# A Nanobody at a Helix and Loop of Helicobacter pylori YbeY

Where a helix ends and turns into a loop, backbone groups become exposed among charged and nonpolar side chains. A binder must cover the nonpolar surface while compensating any polar groups that it takes away from water. Such a site on the endoribonuclease YbeY of Helicobacter pylori posed this problem for a series of nanobody variants. All structures were predicted, and every binding outcome was computed from them rather than measured.

Target sequence: MLEIDNQTPLESDFLSLEKIANVLAPTQTIELVLVSDETMREINRDSRGCDYATDVLSFPLEAIPHTPLGSVVINMPLAQESALKLGHRLEDEIALLFIHGVLHLLGYDHEKDKGEQRQKESELIKTFNLPLSLIERAQD

Starting nanobody: EVQLVESGGGLVQPGRSLTLSCAASGFTVDDKWMGWYRQAPGKQRELVAAIADEFTVYADSVKGRFTISRDNAKNSIYLQMNSLRPEDTALYYCAARDFEKYENYWGQGTQVTVSS

Predicted complex (target, then binder):
Amino acid sequence: MLEIDNQTPLESDFLSLEKIANVLAPTQTIELVLVSDETMREINRDSRGCDYATDVLSFPLEAIPHTPLGSVVINMPLAQESALKLGHRLEDEIALLFIHGVLHLLGYDHEKDKGEQRQKESELIKTFNLPLSLIERAQD
Amino acid sequence: EVQLVESGGGLVQPGRSLTLSCAASGFTVDDKWMGWYRQAPGKQRELVAAIADEFTVYADSVKGRFTISRDNAKNSIYLQMNSLRPEDTALYYCAARDFEKYENYWGQGTQVTVSS
């Protein structure tokens, strides 16, 4: 189950995110928080001691029965800028960032794996009929 | 059938201005992703500016000098190019995205040459 808290004036169609969440975490709740650039800077500073804004952060919870999987936080203004530069919809950029964030909640770590996260992201982009240009974006 | 037709290119001296136009047919530009790309000889095509809804982005090399705009009544986008430099010399393409059909549309291009 997906719970969305959009704290920005930017609107988007989030229906694809529910489908993605149901595939990746069919028995758990994921919280998605959409924030401003300034709010992301504050969250990153408070949680990791880094005073800069980034595109997505993941906050996993302990794997306890009947608890949420965790939270994904997305920088909406930065997602919009990236979508414009790459020539795809804001909702598609959000979907990529959400996939990336949920895979982190599930324990994927592309810095330490043998490309497993990138392969999973590519598979999901194709499965949900998202623009194939997102595969190149996901690879670096 | 979607068509994008660029116009307004030409030969111009450094420091001068040009306005490029892109008229769309078979495609409504209102709130859609539209952009300008350019390609200089021997180089890869690069994004110059893009607009979707009320939001715009620019390449760093043109920021502050170029402005993209949209006129829904004329179903067109424009690129106002000020303070032109020789390195702006390129073939300029209008581009559009139809996200529902996953289709990309390109114009034929209009040449801009900035030379003394």

Residues are numbered sequentially along each chain, without an antibody scheme, and belong to the nanobody unless assigned to the target.

In the starting model, Trp33 of CDR1, the first binding loop, lay against target Leu84 and Gly87 and hydrogen-bonded to that leucine's backbone. Framework Leu47 met target Lys85. In CDR2, Phe55 touched target Leu10 and Gln80, and Val57 touched target Glu81, Leu84 and Lys85. In CDR3, Arg97 met target Gly87, Phe99 covered target Gly87, His88 and Arg89, and Tyr102 rested on target Pro131. Each variant was compared with the parent sequence, the best design up to that point.

## 1. Position 104

The first variant had methionine in place of Asn104, a CDR3 residue with no steady target contact. Predicted binding was far stronger, and this became the parent sequence. Methionine made no steady contact either, but Tyr102 now lay against target His88 and hydrogen-bonded to target Asp92 and the backbone of target Arg89. The benefit was probably indirect, through the conformation of CDR3.

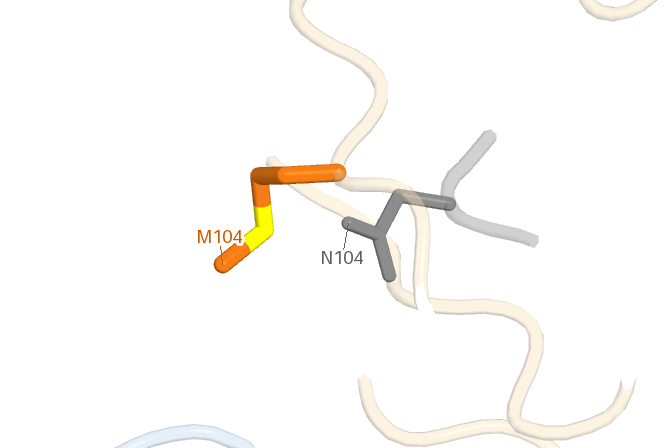
Methionine in place of Asn104, with the old side chain gray and the new one orange; target residues, in close-ups that include them, are blue. Here and below, any dashes link polar atoms that lie close in one sampled model; the description keeps to bonds found in a majority of the models.

## 2. Position 30

Serine was put in place of Asp30, which sat in CDR1 without engaging the target. Computed binding stayed about level, and the parent sequence was kept. Serine also found no partner, suggesting that the charge mattered little here.

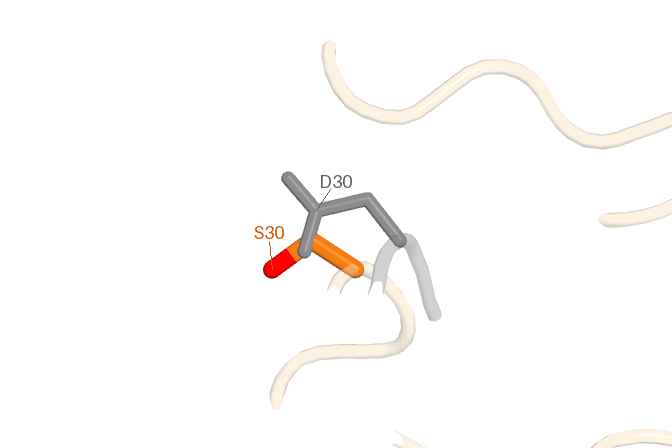
Serine in place of Asp30.

## 3. Position 32

This variant carried tryptophan in place of Lys32, another CDR1 residue lacking a steady contact. Predicted binding was essentially unchanged, so the substitution was set aside. The tryptophan did not engage YbeY. Phe99 gained a backbone hydrogen bond to target Arg89 while Trp33 lost its packing against target Leu84, changes that may have offset each other.

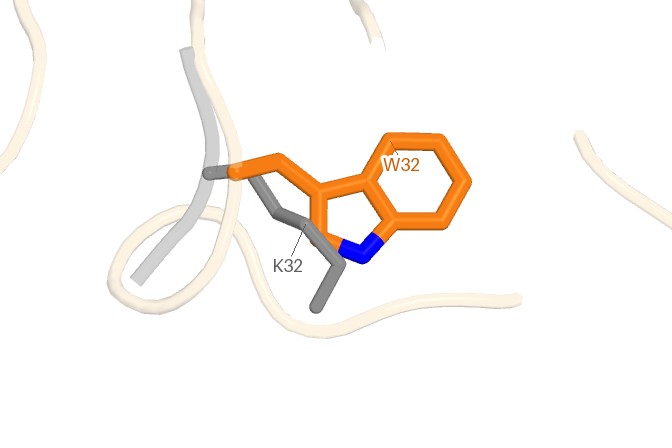
Tryptophan in place of Lys32.

## 4. Positions 32, 58 and 101

Tryptophan in place of Lys32 was combined with asparagine in place of Tyr58 in CDR2 and threonine in place of Lys101 in CDR3. Neither lysine had a steady contact, and Tyr58 only grazed target Lys85. Computed binding went up, and all three substitutions entered the parent sequence.

Asn58 still grazed that lysine, while Trp32 and Thr101 held no steady contact. The backbone hydrogen bond from Phe99 to target Arg89 appeared again, this time with the Trp33 packing intact. Having both may have helped, but no single substitution could be credited.

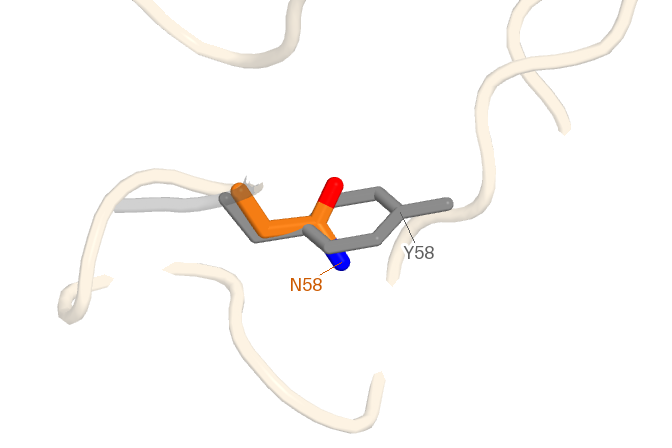
Asparagine in place of Tyr58.

## 5. Position 100

Valine was introduced in place of Glu100, a CDR3 residue that brushed target Arg89. Predicted binding held steady, and glutamate was retained. Valine had no lasting contact, which implied that any attraction between the opposite charges had contributed little.

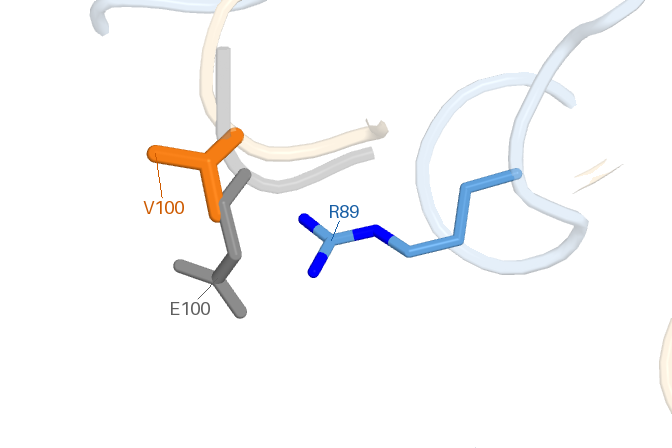
Valine in place of Glu100, with target Arg89.

## 6. Positions 56, 57 and 102

This variant had phenylalanine in place of Thr56, isoleucine in place of Val57 and tryptophan in place of Tyr102. In CDR2, Thr56 had skimmed target Leu84, and Val57 had rested on target Leu84 and Lys85. Tyr102 had lain against target His88 and Pro131, hydrogen-bonding to target Arg89 and Asp92. Computed binding went down sharply, and the parent sequence stood.

The nanobody could not be placed reliably, so its new contacts were unknown. Larger side chains may have crowded the interface, but their effects were inseparable.

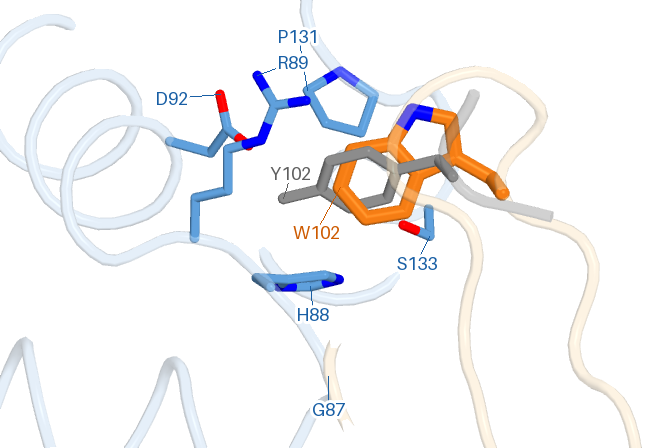
Tryptophan in place of Tyr102, with target His88, Arg89, Asp92 and Pro131.

## 7. Position 52

Serine in place of Ala52 added a hydroxyl to a CDR2 residue at the fringe of target Leu84. Predicted binding was much the same, and alanine stayed. Serine kept the marginal contact, so either small side chain apparently fitted.

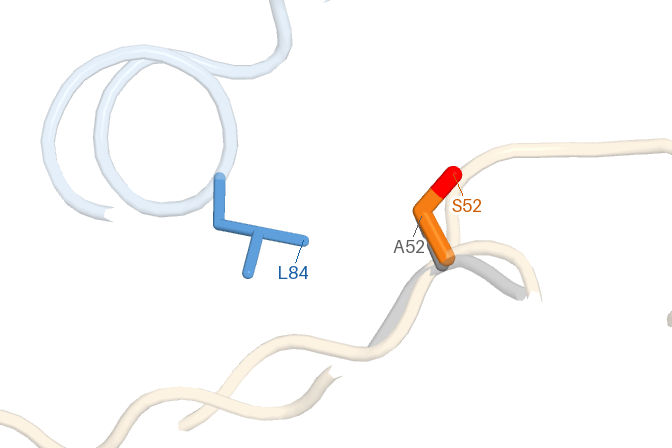
Serine in place of Ala52, with target Leu84.

## 8. Positions 56, 99 and 102

Tyrosine in place of Thr56 accompanied glutamate in place of Phe99 and asparagine in place of Tyr102. The threonine had only skimmed target Leu84, whereas the two rings had together covered target Gly87 to Arg89 and Pro131. Predicted binding was far weaker, and the variant was dropped. No dependable arrangement of the complex emerged. Losing both aromatic surfaces was a plausible cause, although position 56 could have contributed.

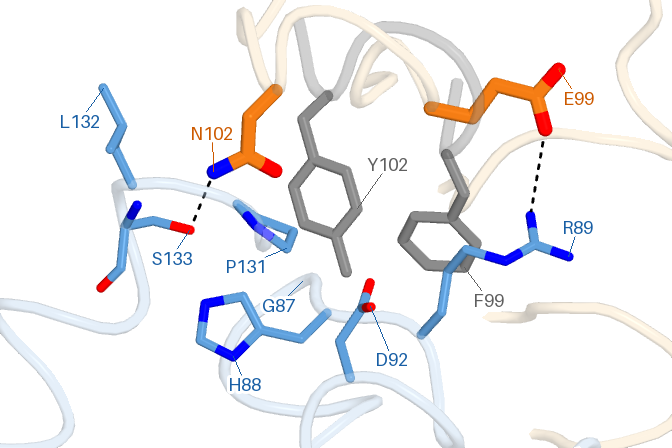
Asparagine in place of Tyr102 and glutamate in place of Phe99, with target Gly87, His88, Arg89, Asp92 and Pro131.

## 9. Positions 33, 51 and 102

Here methionine stood in place of Trp33, phenylalanine in place of Ile51 and asparagine in place of Tyr102. Trp33 had engaged target Leu84 and Gly87, Ile51 of CDR2 had just reached that leucine, and Tyr102 had bridged target Arg89 and Asp92. Computed binding fell steeply, leaving the parent sequence in place. The model was too uncertain to assign contacts. The likely cost was the removal of two rings that each combined packing with hydrogen bonding, though neither was isolated here.

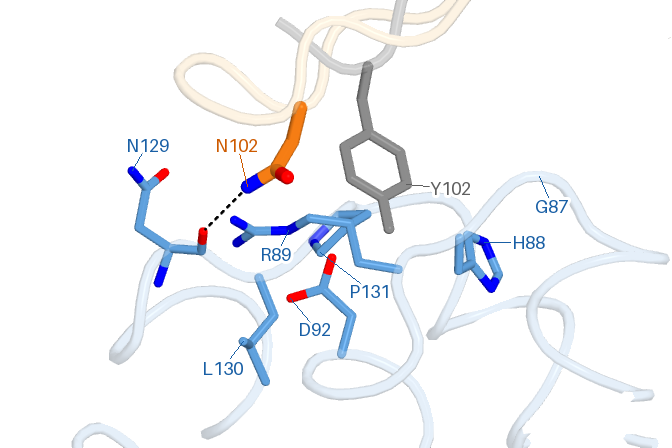
Asparagine in place of Tyr102, with target His88, Arg89, Asp92 and Pro131.

## 10. Positions 58, 99 and 102

The substitutions were glutamate in place of Asn58, glutamine in place of Phe99 and valine in place of Tyr102. Asn58 had grazed target Lys85, and both rings had met the target loop around His88. Predicted binding was much weaker, and none was kept. With no trustworthy geometry, the loss of both rings could only be suspected, as in variant 8.

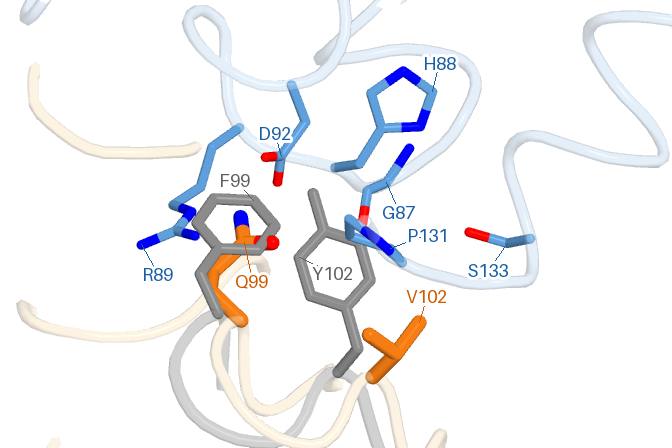
Valine in place of Tyr102 and glutamine in place of Phe99, with target Gly87, His88, Arg89, Asp92 and Pro131.

## 11. Position 102

Glycine in place of Tyr102 removed the side chain that had touched target His88, Arg89, Asp92 and Pro131. Computed binding went far down, so tyrosine remained. Glycine made no steady contact, and Phe99 lost both its packing against target Gly87 and its backbone hydrogen bond to target Arg89. A new hydrogen bond from Arg97 to the backbone of target Leu86 did not compensate. The tyrosine thus seemed to support its neighbor as well as grip the target.

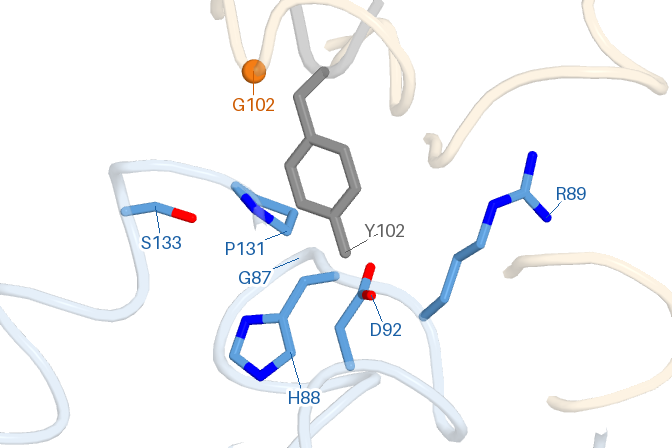
Glycine in place of Tyr102, with target His88, Arg89, Asp92 and Pro131.

## 12. Position 100

Serine was placed in CDR3 in place of Glu100, which had brushed target Arg89. There was no appreciable change in predicted binding, and the parent sequence was retained. Serine held no steady contact, while Ala50 settled against target Leu84. As with valine, the glutamate appeared dispensable.

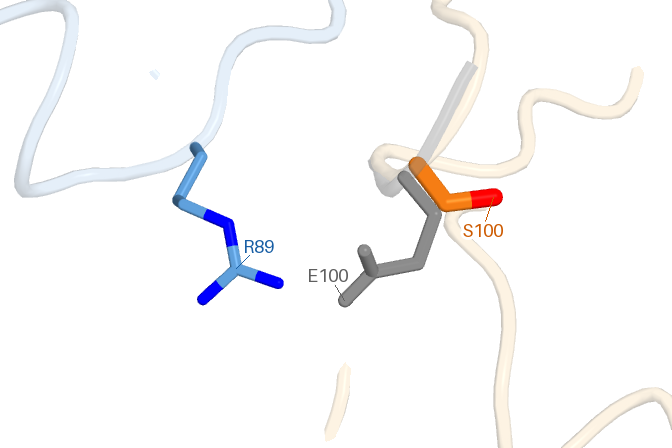
Serine in place of Glu100, with target Arg89.

## 13. Position 99

This variant had aspartate in place of Phe99, which had covered target Gly87, His88 and Arg89 and formed a backbone hydrogen bond to the arginine. Predicted binding became far weaker, and phenylalanine was kept. No reliable complex was obtained. A short carboxylate probably could not replace the ring's broad nonpolar surface and would be costly to bury, even near an arginine.

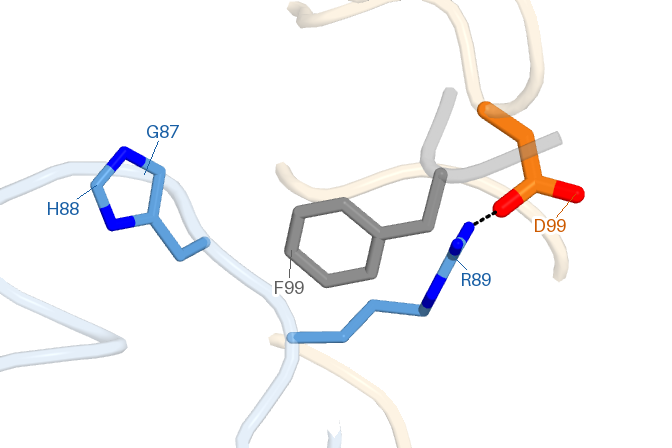
Aspartate in place of Phe99, with target Gly87, His88 and Arg89.

## 14. Position 58

Aspartate in place of Asn58 put a negative charge on a residue that grazed target Lys85. Computed binding scarcely moved, and asparagine stayed. The contact remained marginal, perhaps too exposed to water for charge pairing to help.

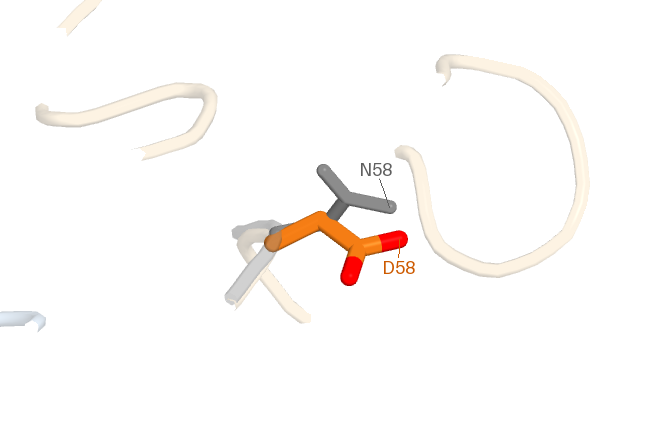
Aspartate in place of Asn58.

## 15. Position 102

Threonine in place of Tyr102 put a short hydroxyl-bearing side chain where tyrosine had contacted target His88, Arg89, Asp92 and Pro131. Computed binding dropped heavily, and the substitution was discarded. Threonine only just reached target Pro131. As with glycine, Phe99 lost its contact with target Gly87 and its backbone hydrogen bond, while Arg97 bonded to the backbone of target Leu86. A hydroxyl seemed insufficient without the ring's reach and surface.

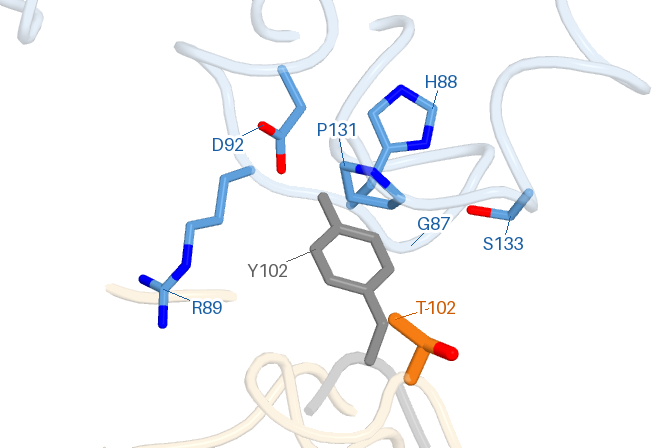
Threonine in place of Tyr102, with target His88, Arg89, Asp92 and Pro131.

## The resulting design

The best design was variant 4, carrying Trp32, Asn58, Thr101 and Met104. Its predicted binding was far stronger than that of the starting nanobody, and its interface was modelled with moderate confidence.

Final nanobody: EVQLVESGGGLVQPGRSLTLSCAASGFTVDDWWMGWYRQAPGKQRELVAAIADEFTVNADSVKGRFTISRDNAKNSIYLQMNSLRPEDTALYYCAARDFETYEMYWGQGTQVTVSS

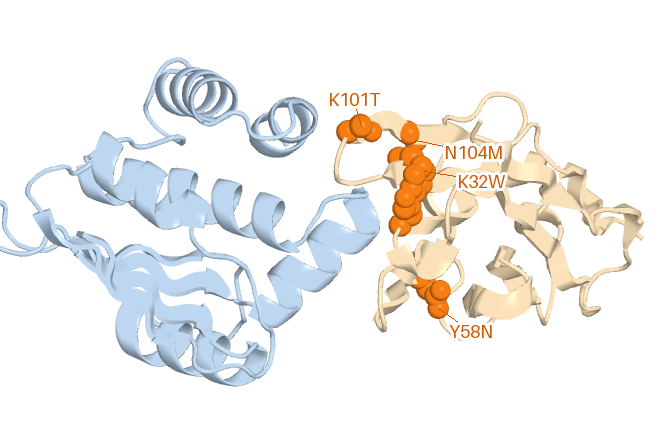
The final complex, with YbeY pale blue, the nanobody pale orange and the side chains that differ from the start as orange spheres.

The predictions favored two aromatic residues against the target's Gly87 to Arg89 loop: phenylalanine at 99 to cover it, and tyrosine at 102 to meet target His88 and Pro131 while hydrogen-bonding to target Asp92 and the Arg89 backbone. Trp33, Leu47, Phe55 and Val57 supplied largely nonpolar contacts along the adjoining target helix, and Arg97 bonded to the backbone of target Gly87, although none of these was varied alone. Methionine at 104 was also favored, apparently as indirect support for CDR3.

Positions 30, 52, 58 and 100 tolerated the single substitutions tried, without gain. The changes to avoid, by these predictions, were a small side chain at 102, aspartate at 99, and combinations that replaced either ring.